Reading the interface between a nanobody and a NifU domain

The target, a nitrogen-fixing NifU domain protein from Candidatus Parvarchaeota: MEDDKFYELVELYRNPEHYGKLSKYNYSENGYSPSCGDKFSVYLDVENGIVKDASFDGKGCVISTVSLSKLCSFLIGKPLKEIEKMELKDVESLLGIEDISISRVKCATVGLDAVKKVYKEVKGS

The starting binder, a 115-residue nanobody: EVQLVESGGGLVQAGESLRLSCAASGSNVATDIVGWYRQPPGKQREGVAAIYQIDFILYAESVKGRFAISKANAKNTVYLQMNSLRPEDTAVYYCKVFRRYADYWGQGTQVTVSS

Predicted complex (target, then binder):
């Protein structure tokens, strides 16, 4: 039942989907969250404005690790521009979590912020 | 060698409170992920609350606003404060530590809430 969400977060933390540097990518960005000690890199293969593949590597807490994993899963197959309007509430939806504390917002959005930087880079090219 | 010992269970009436304790050894509750689970009579074990890192806590919907999980790092102990107890909270309550490569369970403590 709903207890499976506890297990899902722990299992994704241990074995996150889309973990590891892509063999083919054209954009990457770093993400840092001092409050959690997170240090991540995001890798995107963007072709004709579409995210063909996405991944991340690095170290961090449960929130940042799972949010990066879920964000990568969400982006694949979609126009990168969809990131422009995404906010914390969209990350909360991906995680299945409500009301992330103010102290953890940066952990939750470290991946989102990094991909938004990639979008700005793509837009300016 | 992680060992977990739950205590604080018992028989109470609806509306009363209990505080469960989980004393850990072989793990560090300050940095480990710790959860409380329960197994109601004749049902599968279900998650109640988990504390992942400082300030990140999840609760099952059925207990939000009534239960509170916390840590006492100096005692290497995790607590579950259970307020406004209901008969449906009757269960064996277990604590669980999630280490990077393995999970560890306590033996459980019985909580019985009479109407």
């Amino acid at each position: 039942m709903e207890d499976d969400k506890f297990y899902e977060l722990v299992e994704l933390y241990r074995n996150p989907e889309h973990y590891g540097k892509l063999s083919k990518y054209n954009y990457s960005e770093n993400g840092y969250s001092p409050s959690c000690g997170d240090k991540f890199s995001v890798y995107l293969d963007v072709e004709n404005g579409i995210v063909k593949d996405a991944s991340f590597d690095g170290k961090g807490c449960v929130i940042s690790t799972v949010s990066l994993s879920k964000l990568c899963s969400f982006l694949i197959g979609k126009p990168l521009k969809e990131i422009e309007k995404m906010e914390l509430k969209d990350v909360e939806s991906l995680l299945g979590i409500e009301d992330i504390s103010i102290s953890r917002v940066k952990c939750a959005t470290v991946g989102l912020d990094a991909v938004k930087k990639v979008y700005k880079e793509v837009k300016g090219s | 060698e992680v060992q977990l010992v739950e205590s604080g269970g018992g028989l109470v009436q609806a509306g009363e409170s209990l505080r469960l304790s989980c004393a850990a050894s072989g793990s560090n509750v300050a940095t480990d992920i710790v959860g409380w689970y329960r197994q109601p009579p004749g049902k599968q074990r279900e998650g109640v609350a988990a504390i992942y890192q400082i300030d990140f806590i999840l609760y099952a919907e059925s207990v939000k606003g009534r239960f509170a999980i916390s840590k006492a790092n100096a005692k290497n102990t995790v607590y579950l404060q259970m307020n406004s107890l209901r008969p449906e909270d009757t269960a064996v309550y277990y604590c669980k530590v999630f280490r990077r490569y393995a999970d560890y369970w306590g033996q459980g403590t019985q909580v019985t809430v009479s109407s």

The site is largely helical. The target offers nonpolar side chains at Phe6, Leu9, Val10, Val62, Ile63 and Ile97, along with Tyr13 and the positively charged Arg14 and Arg104. The binder meets it with three loops, CDR1, CDR2 and CDR3. Numbering is sequential along each chain and follows no antibody scheme.

Every structure and outcome here is computed, and none is measured in an assay. Each round applies changes to the template, meaning the best binder so far, and compares the variant with it.

Round 1. Problem: Would you expect Phe56 to Asn, Leu58 to Val and Phe98 to Leu together to destabilise the complex?

Solution: Yes, it is likely to be greatly destabilised. In the template, CDR2's Phe56 rests on target Ile63 and Ile97, Leu58 on target Phe6, Leu9 and Ile97, and CDR3's Phe98 on target Val10. The variant cannot be placed reliably. Shrinking all three probably strips away nonpolar contact, though the blame cannot be divided.

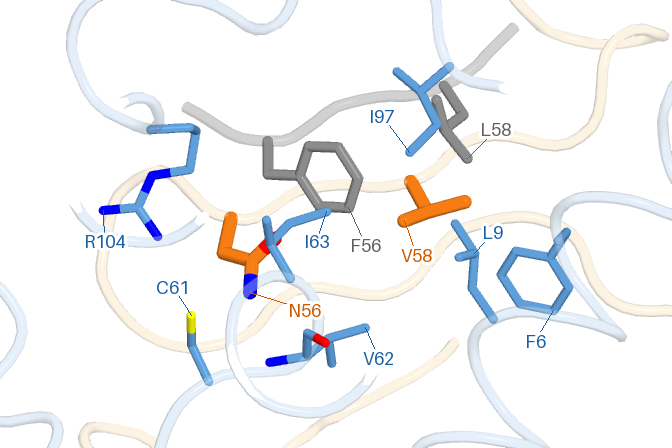
Phe56 to Asn and Leu58 to Val near target Phe6, Leu9, Ile63 and Ile97, with old side chains gray, new ones orange and target residues blue. In every panel, a dashed line is a polar contact in that particular model; the description keeps to bonds found in a majority of the models.

Round 2. Problem: Would the Ile33 to Glu variant outcompete the template for the target?

Solution: No, it is predicted to lose badly. Ile33 in CDR1 lies against target Val10 and Tyr13, and with glutamate no dependable binding geometry emerges. Burying a charge against those side chains is probably costly.

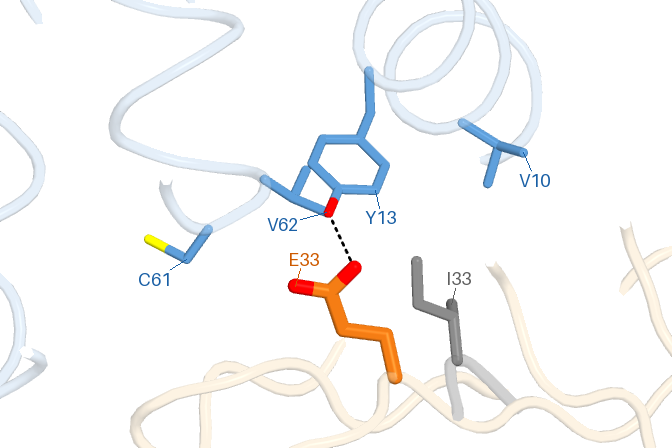
Ile33 to Glu near target Val10 and Tyr13.

Round 3. Problem: What consequence do Ala50 to Ser, Asp55 to Tyr and Phe56 to Leu have for binding?

Solution: Predicted binding becomes much weaker. In the template's CDR2, Ala50 meets target Phe6, Asp55 grazes target Arg104, and Phe56 covers target Ile63 and Ile97. The variant's contacts are uncertain, and any of the changes could contribute.

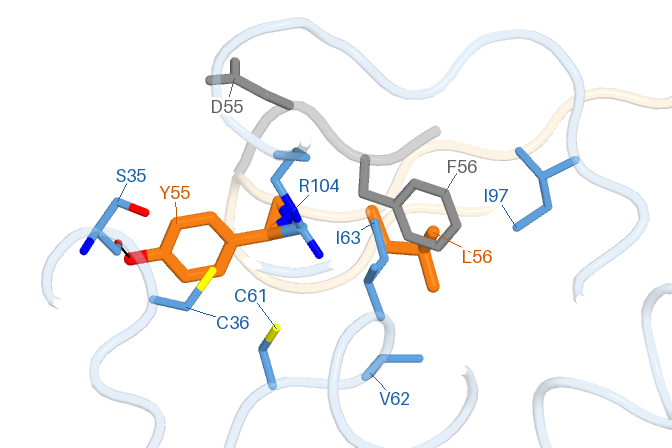
Phe56 to Leu and Asp55 to Tyr near target Ile63, Ile97 and Arg104.

Round 4. Problem: Would you expect Tyr52 to Gly, Tyr59 to Arg and Phe98 to Asp to destabilise the complex?

Solution: Yes, severe destabilisation is predicted. Tyr52 in CDR2 hydrogen-bonds to the backbone of target Phe6 and leans on target Leu9 and Val62, while Tyr59 only brushes that same Phe6. The variant finds no clear placement. Deleting the ring at 52 and bringing a charge to target Val10 at 98 are both plausible causes.

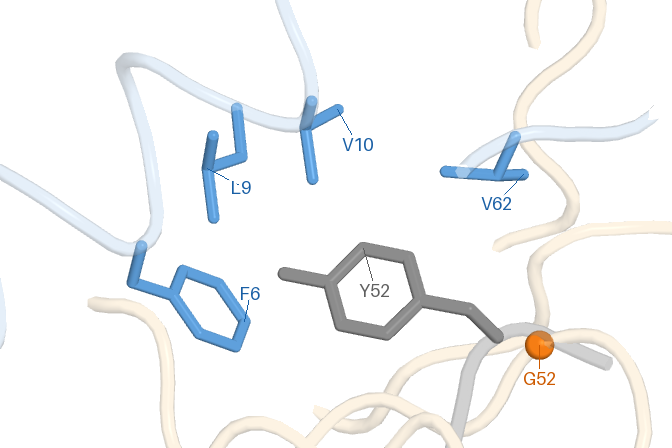
Tyr52 to Gly near target Phe6, Leu9, Val10 and Val62.

Round 5. Problem: Would a variant with only Phe98 to Leu outcompete the template?

Solution: No, it is expected to lose. The ring's contact with target Val10 gives way to an uncertain fit. Leucine is also nonpolar, so the size or flatness of phenylalanine seems to matter.

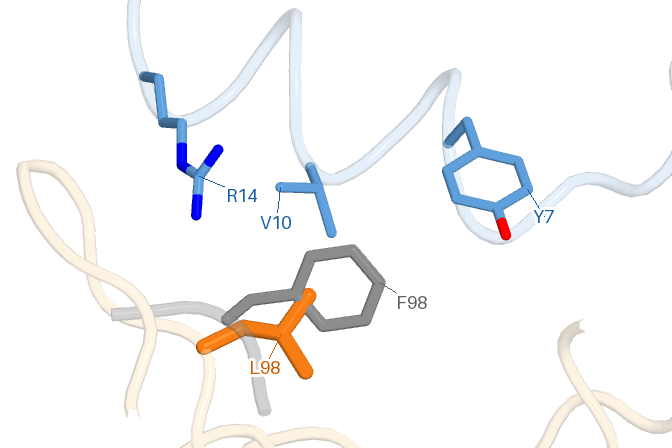
Phe98 to Leu near target Tyr7, Val10 and Arg14.

Round 6. Problem: What does Ala50 to Ser alone do to binding?

Solution: Modelled binding becomes much weaker. Alanine's methyl group touches target Phe6, whereas the serine variant has no trustworthy placement. A hydroxyl there probably sheds water without finding a partner. This change could suffice to explain round 3.

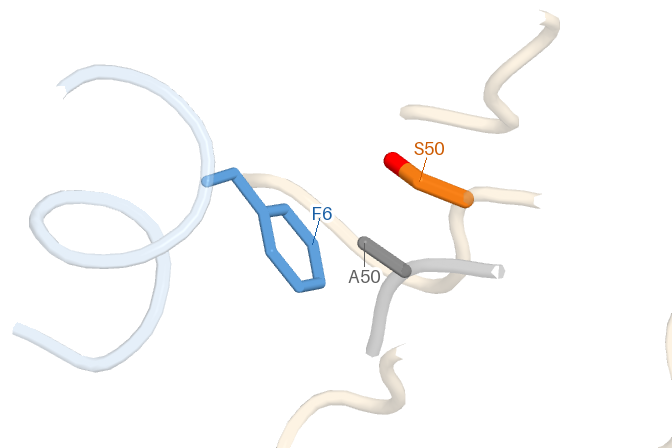
Ala50 to Ser beside target Phe6.

Round 7. Problem: Would you expect Ile54 to Asp to destabilise the complex?

Solution: No, the complex is likely stabilised. Ile54 in CDR2 offers only a backbone hydrogen bond to target Arg104. Aspartate keeps it, adds a salt bridge to that arginine, contacts target Cys61 and Val62, and hydrogen-bonds to the Val62 backbone. Its charge appears to find ready partners here. Elsewhere, binder framework Tyr37 gains contact with target Asp4 and Phe6, while binder Asp103 loses its salt bridge to target Arg14. Asp54 enters the template.

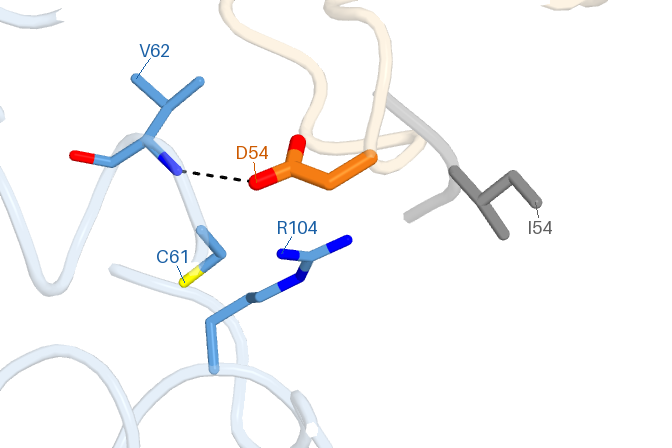
Ile54 to Asp near target Cys61, Val62 and Arg104, with the earlier binder overlaid on the variant's pose.

Round 8. Problem: Would a variant with Asp54 to Ile, Phe56 to Leu and Tyr101 to Asp outcompete the template?

Solution: No, it is predicted to lose. Ile54 gives up the salt bridge and the bond to target Val62, and Leu56 keeps target Ile63 but no longer reaches target Arg104. Position 101 in CDR3 makes no lasting contact either way. Undoing round 7 probably contributes, but is not isolated here.

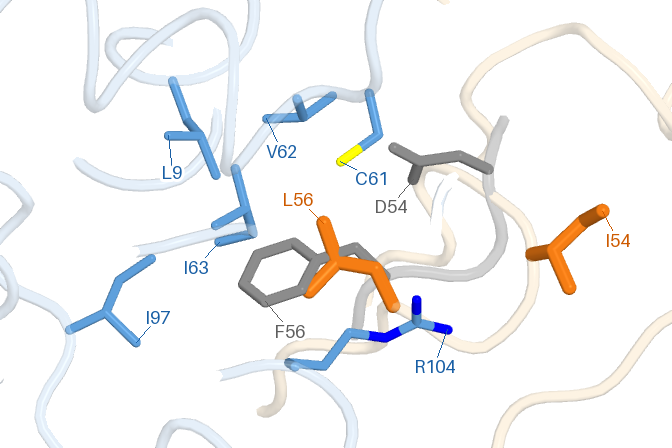
Phe56 to Leu and Asp54 to Ile near target Val62, Ile63 and Arg104.

Round 9. Problem: What consequence does Leu58 to Ile have for binding?

Solution: Computed binding becomes weaker. Leu58 now lies against target Lys5, Phe6 and Ile97, and the variant's contacts cannot be assigned. Isoleucine is the same size but branches nearer the backbone, which suggests a mismatch of shape.

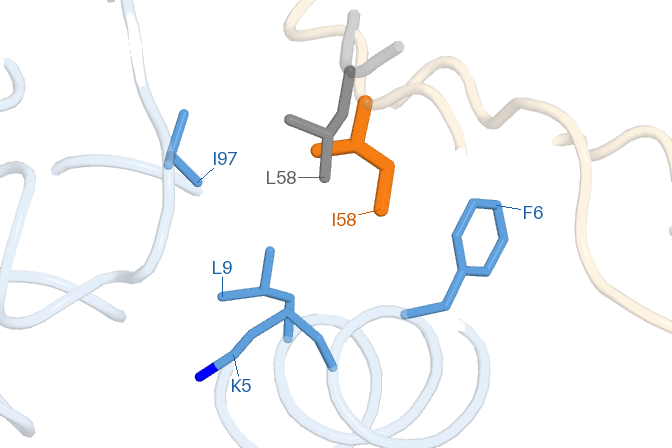
Leu58 to Ile near target Lys5, Phe6, Leu9 and Ile97.

Round 10. Problem: Would you expect Lys96 to Ser, Phe98 to Thr and Asp103 to Val, all in CDR3, to destabilise the complex?

Solution: Yes, it is likely to be far less stable. Binder Lys96 and Asp103 only skim target Tyr7, but Phe98 presses on target Tyr7 and Val10 and bonds through its backbone to target Arg14. No convincing arrangement emerges for the variant. The lost ring is a suspect, though the other changes may share the blame.

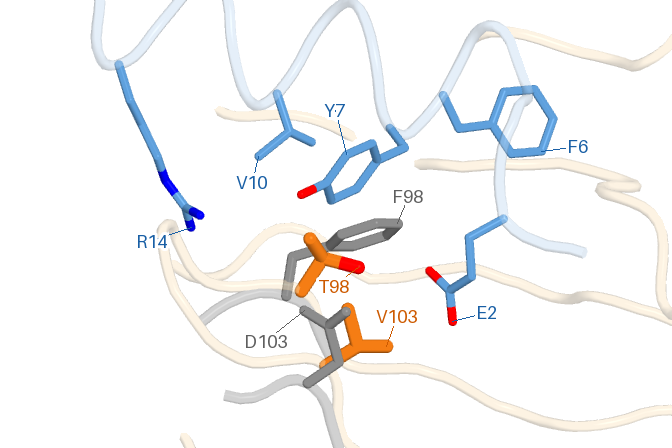
Phe98 to Thr and Asp103 to Val near target Tyr7, Val10 and Arg14, overlaid on the template's pose.

Round 11. Problem: Would the Phe98 to His variant outcompete the template?

Solution: No, it is predicted to lose by a wide margin. Its position on the target is unresolved. Histidine keeps a flat ring, but a smaller, more polar one, which probably suits target Tyr7 and Val10 poorly.

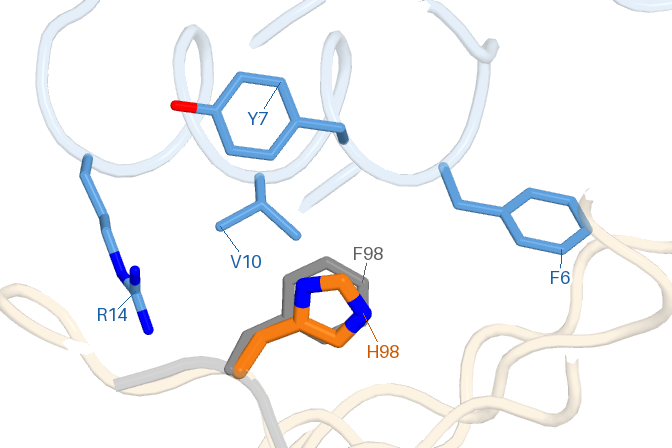
Phe98 to His near target Tyr7, Val10 and Arg14, overlaid on the template's pose.

Round 12. Problem: What consequence does Ala102 to Gly have for binding?

Solution: Essentially none; predicted binding is about the same. Neither residue at this CDR3 position steadily touches the target, so there is probably little to lose. The template keeps Ala102.

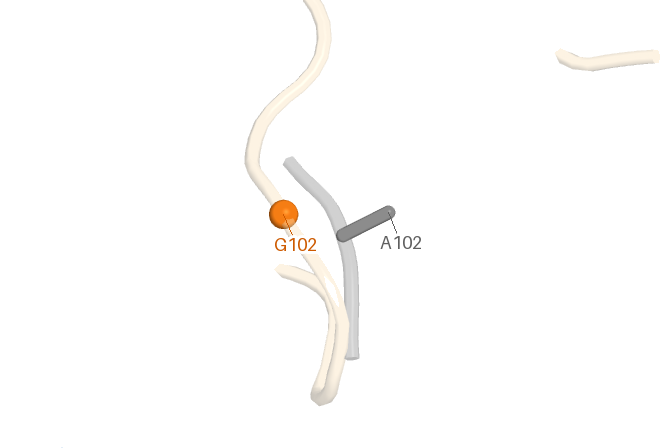
Ala102 to Gly, with no target residue near enough to draw.

Round 13. Problem: Would you expect Ala50 to Ile, Tyr52 to Phe and Arg99 to Lys to destabilise the complex?

Solution: No, it is likely stabilised. Ile50 meets target Phe6 with a larger nonpolar group, while binder Leu58 loses that contact. Phe52 gives up tyrosine's hydrogen bond but stays on target Leu9, Val10 and Val62. In CDR3, Lys99 makes a backbone hydrogen bond to target Arg14, which the template's Arg99 hardly reaches. All three changes enter the template, with their separate effects unresolved by this round.

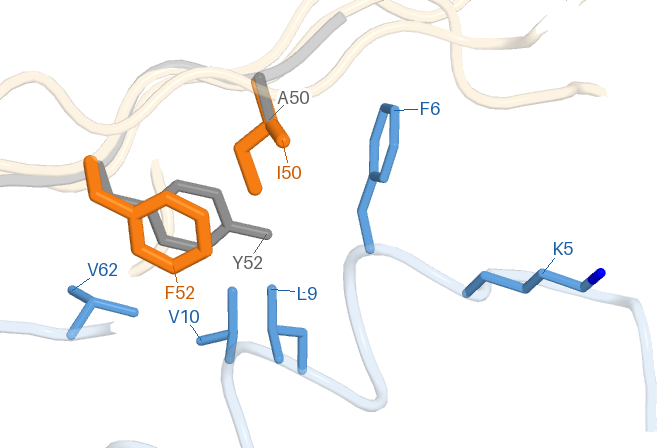
Tyr52 to Phe and Ala50 to Ile near target Phe6, Leu9, Val10 and Val62.

Round 14. Problem: Would the Ile50 to Ala variant outcompete the template?

Solution: No, it is expected to lose. Alanine still touches target Phe6, and binder Leu58 returns to it, but binder Phe98 loses its backbone bond to target Arg14. This reversal isolates a benefit from Ile50, probably fuller coverage of the target's ring.

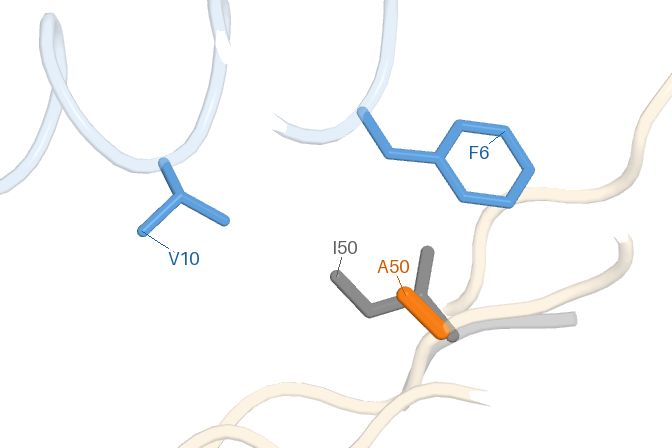
Ile50 to Ala near target Phe6 and Val10.

Round 15. Problem: What does Ile33 to Leu do to binding?

Solution: Predicted binding becomes weaker. Leucine keeps target Val10 and adds target Tyr13, while binder Leu58 and Asp103 regain target Phe6 and Arg14, respectively. However, binder Phe98 loses target Tyr7 and its bond to target Arg14. Those losses may outweigh the gains, though the contacts do not settle it.

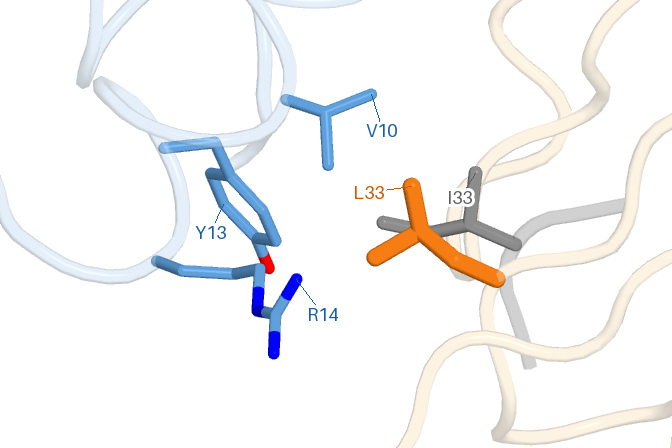
Ile33 to Leu near target Val10, Tyr13 and Arg14.

Round 16. Problem: Would you expect Ile50 to Leu to destabilise the complex?

Solution: No, stability likely stays about the same. Both side chains sit on target Phe6, and binder Leu58 rejoins it in the variant. Nonpolar bulk seems to matter more than branching here. The template keeps Ile50.

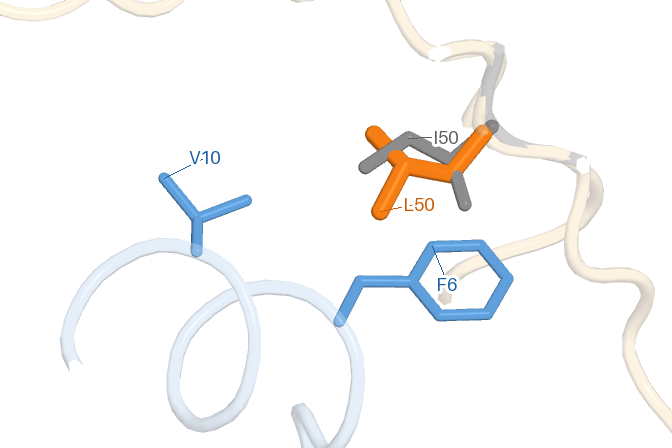
Ile50 to Leu near target Phe6 and Val10.

Round 17. Problem: Would the Lys99 to Gly variant outcompete the template?

Solution: Yes, it is predicted to. Both residues make the same backbone hydrogen bond to target Arg14, so the contacts do not explain the gain. Glycine may ease the loop's geometry or remove repulsion from that arginine. Gly99 is carried forward.

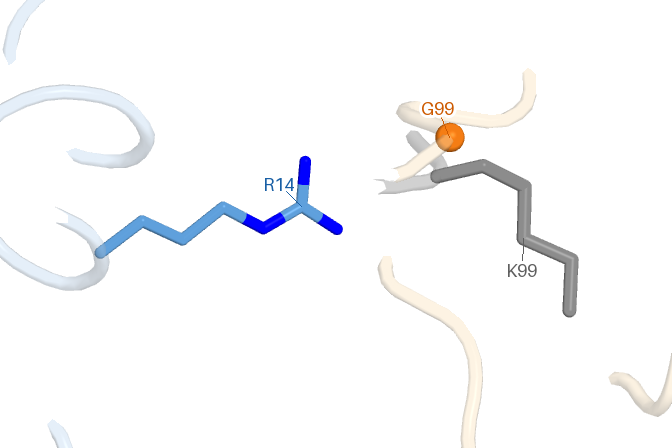
Lys99 to Gly beside target Arg14.

The best design overall carries Ala50 to Ile, Tyr52 to Phe, Ile54 to Asp and Arg99 to Gly. It is predicted to bind far better than the start, with moderate confidence in the modelled interface.

Its sequence: EVQLVESGGGLVQAGESLRLSCAASGSNVATDIVGWYRQPPGKQREGVAIIFQDDFILYAESVKGRFAISKANAKNTVYLQMNSLRPEDTAVYYCKVFGRYADYWGQGTQVTVSS

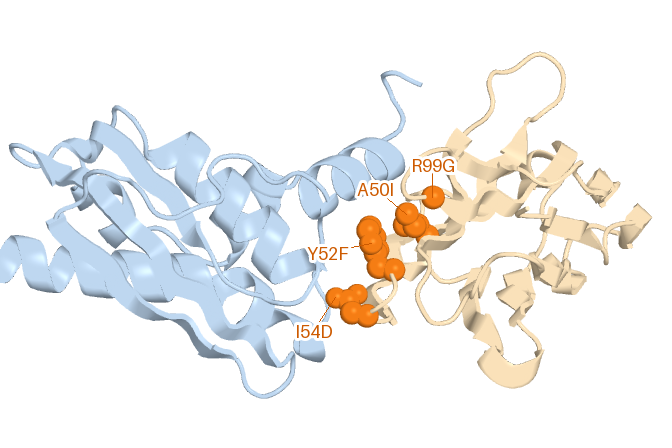
The whole final complex, with the target pale blue, the binder pale orange and side chains that differ from the start as orange spheres.

Against this target, the predictions favor a closely fitted nonpolar core. It consists of binder Ile33 on target Val10, isoleucine or leucine at 50 on target Phe6, Leu58 on target Ile97, and Phe98 on target Tyr7 and Val10. Aromatic rings at binder 52 and 56, around target Val62, also appear useful, though neither position is changed alone.

Around that core, they favor aspartate at binder 54, paired with target Arg104 and the Val62 backbone, and glycine at 99, where the backbone suffices to engage target Arg14. Binder Tyr37 and Gln53 add modelled hydrogen bonds to target Asp4 and Tyr13, but their importance is untested. The predictions argue against glutamate at 33, a small or polar residue at 50, and smaller or more polar replacements for Phe98. Even exchanging leucine and isoleucine is disfavored at 33 and 58.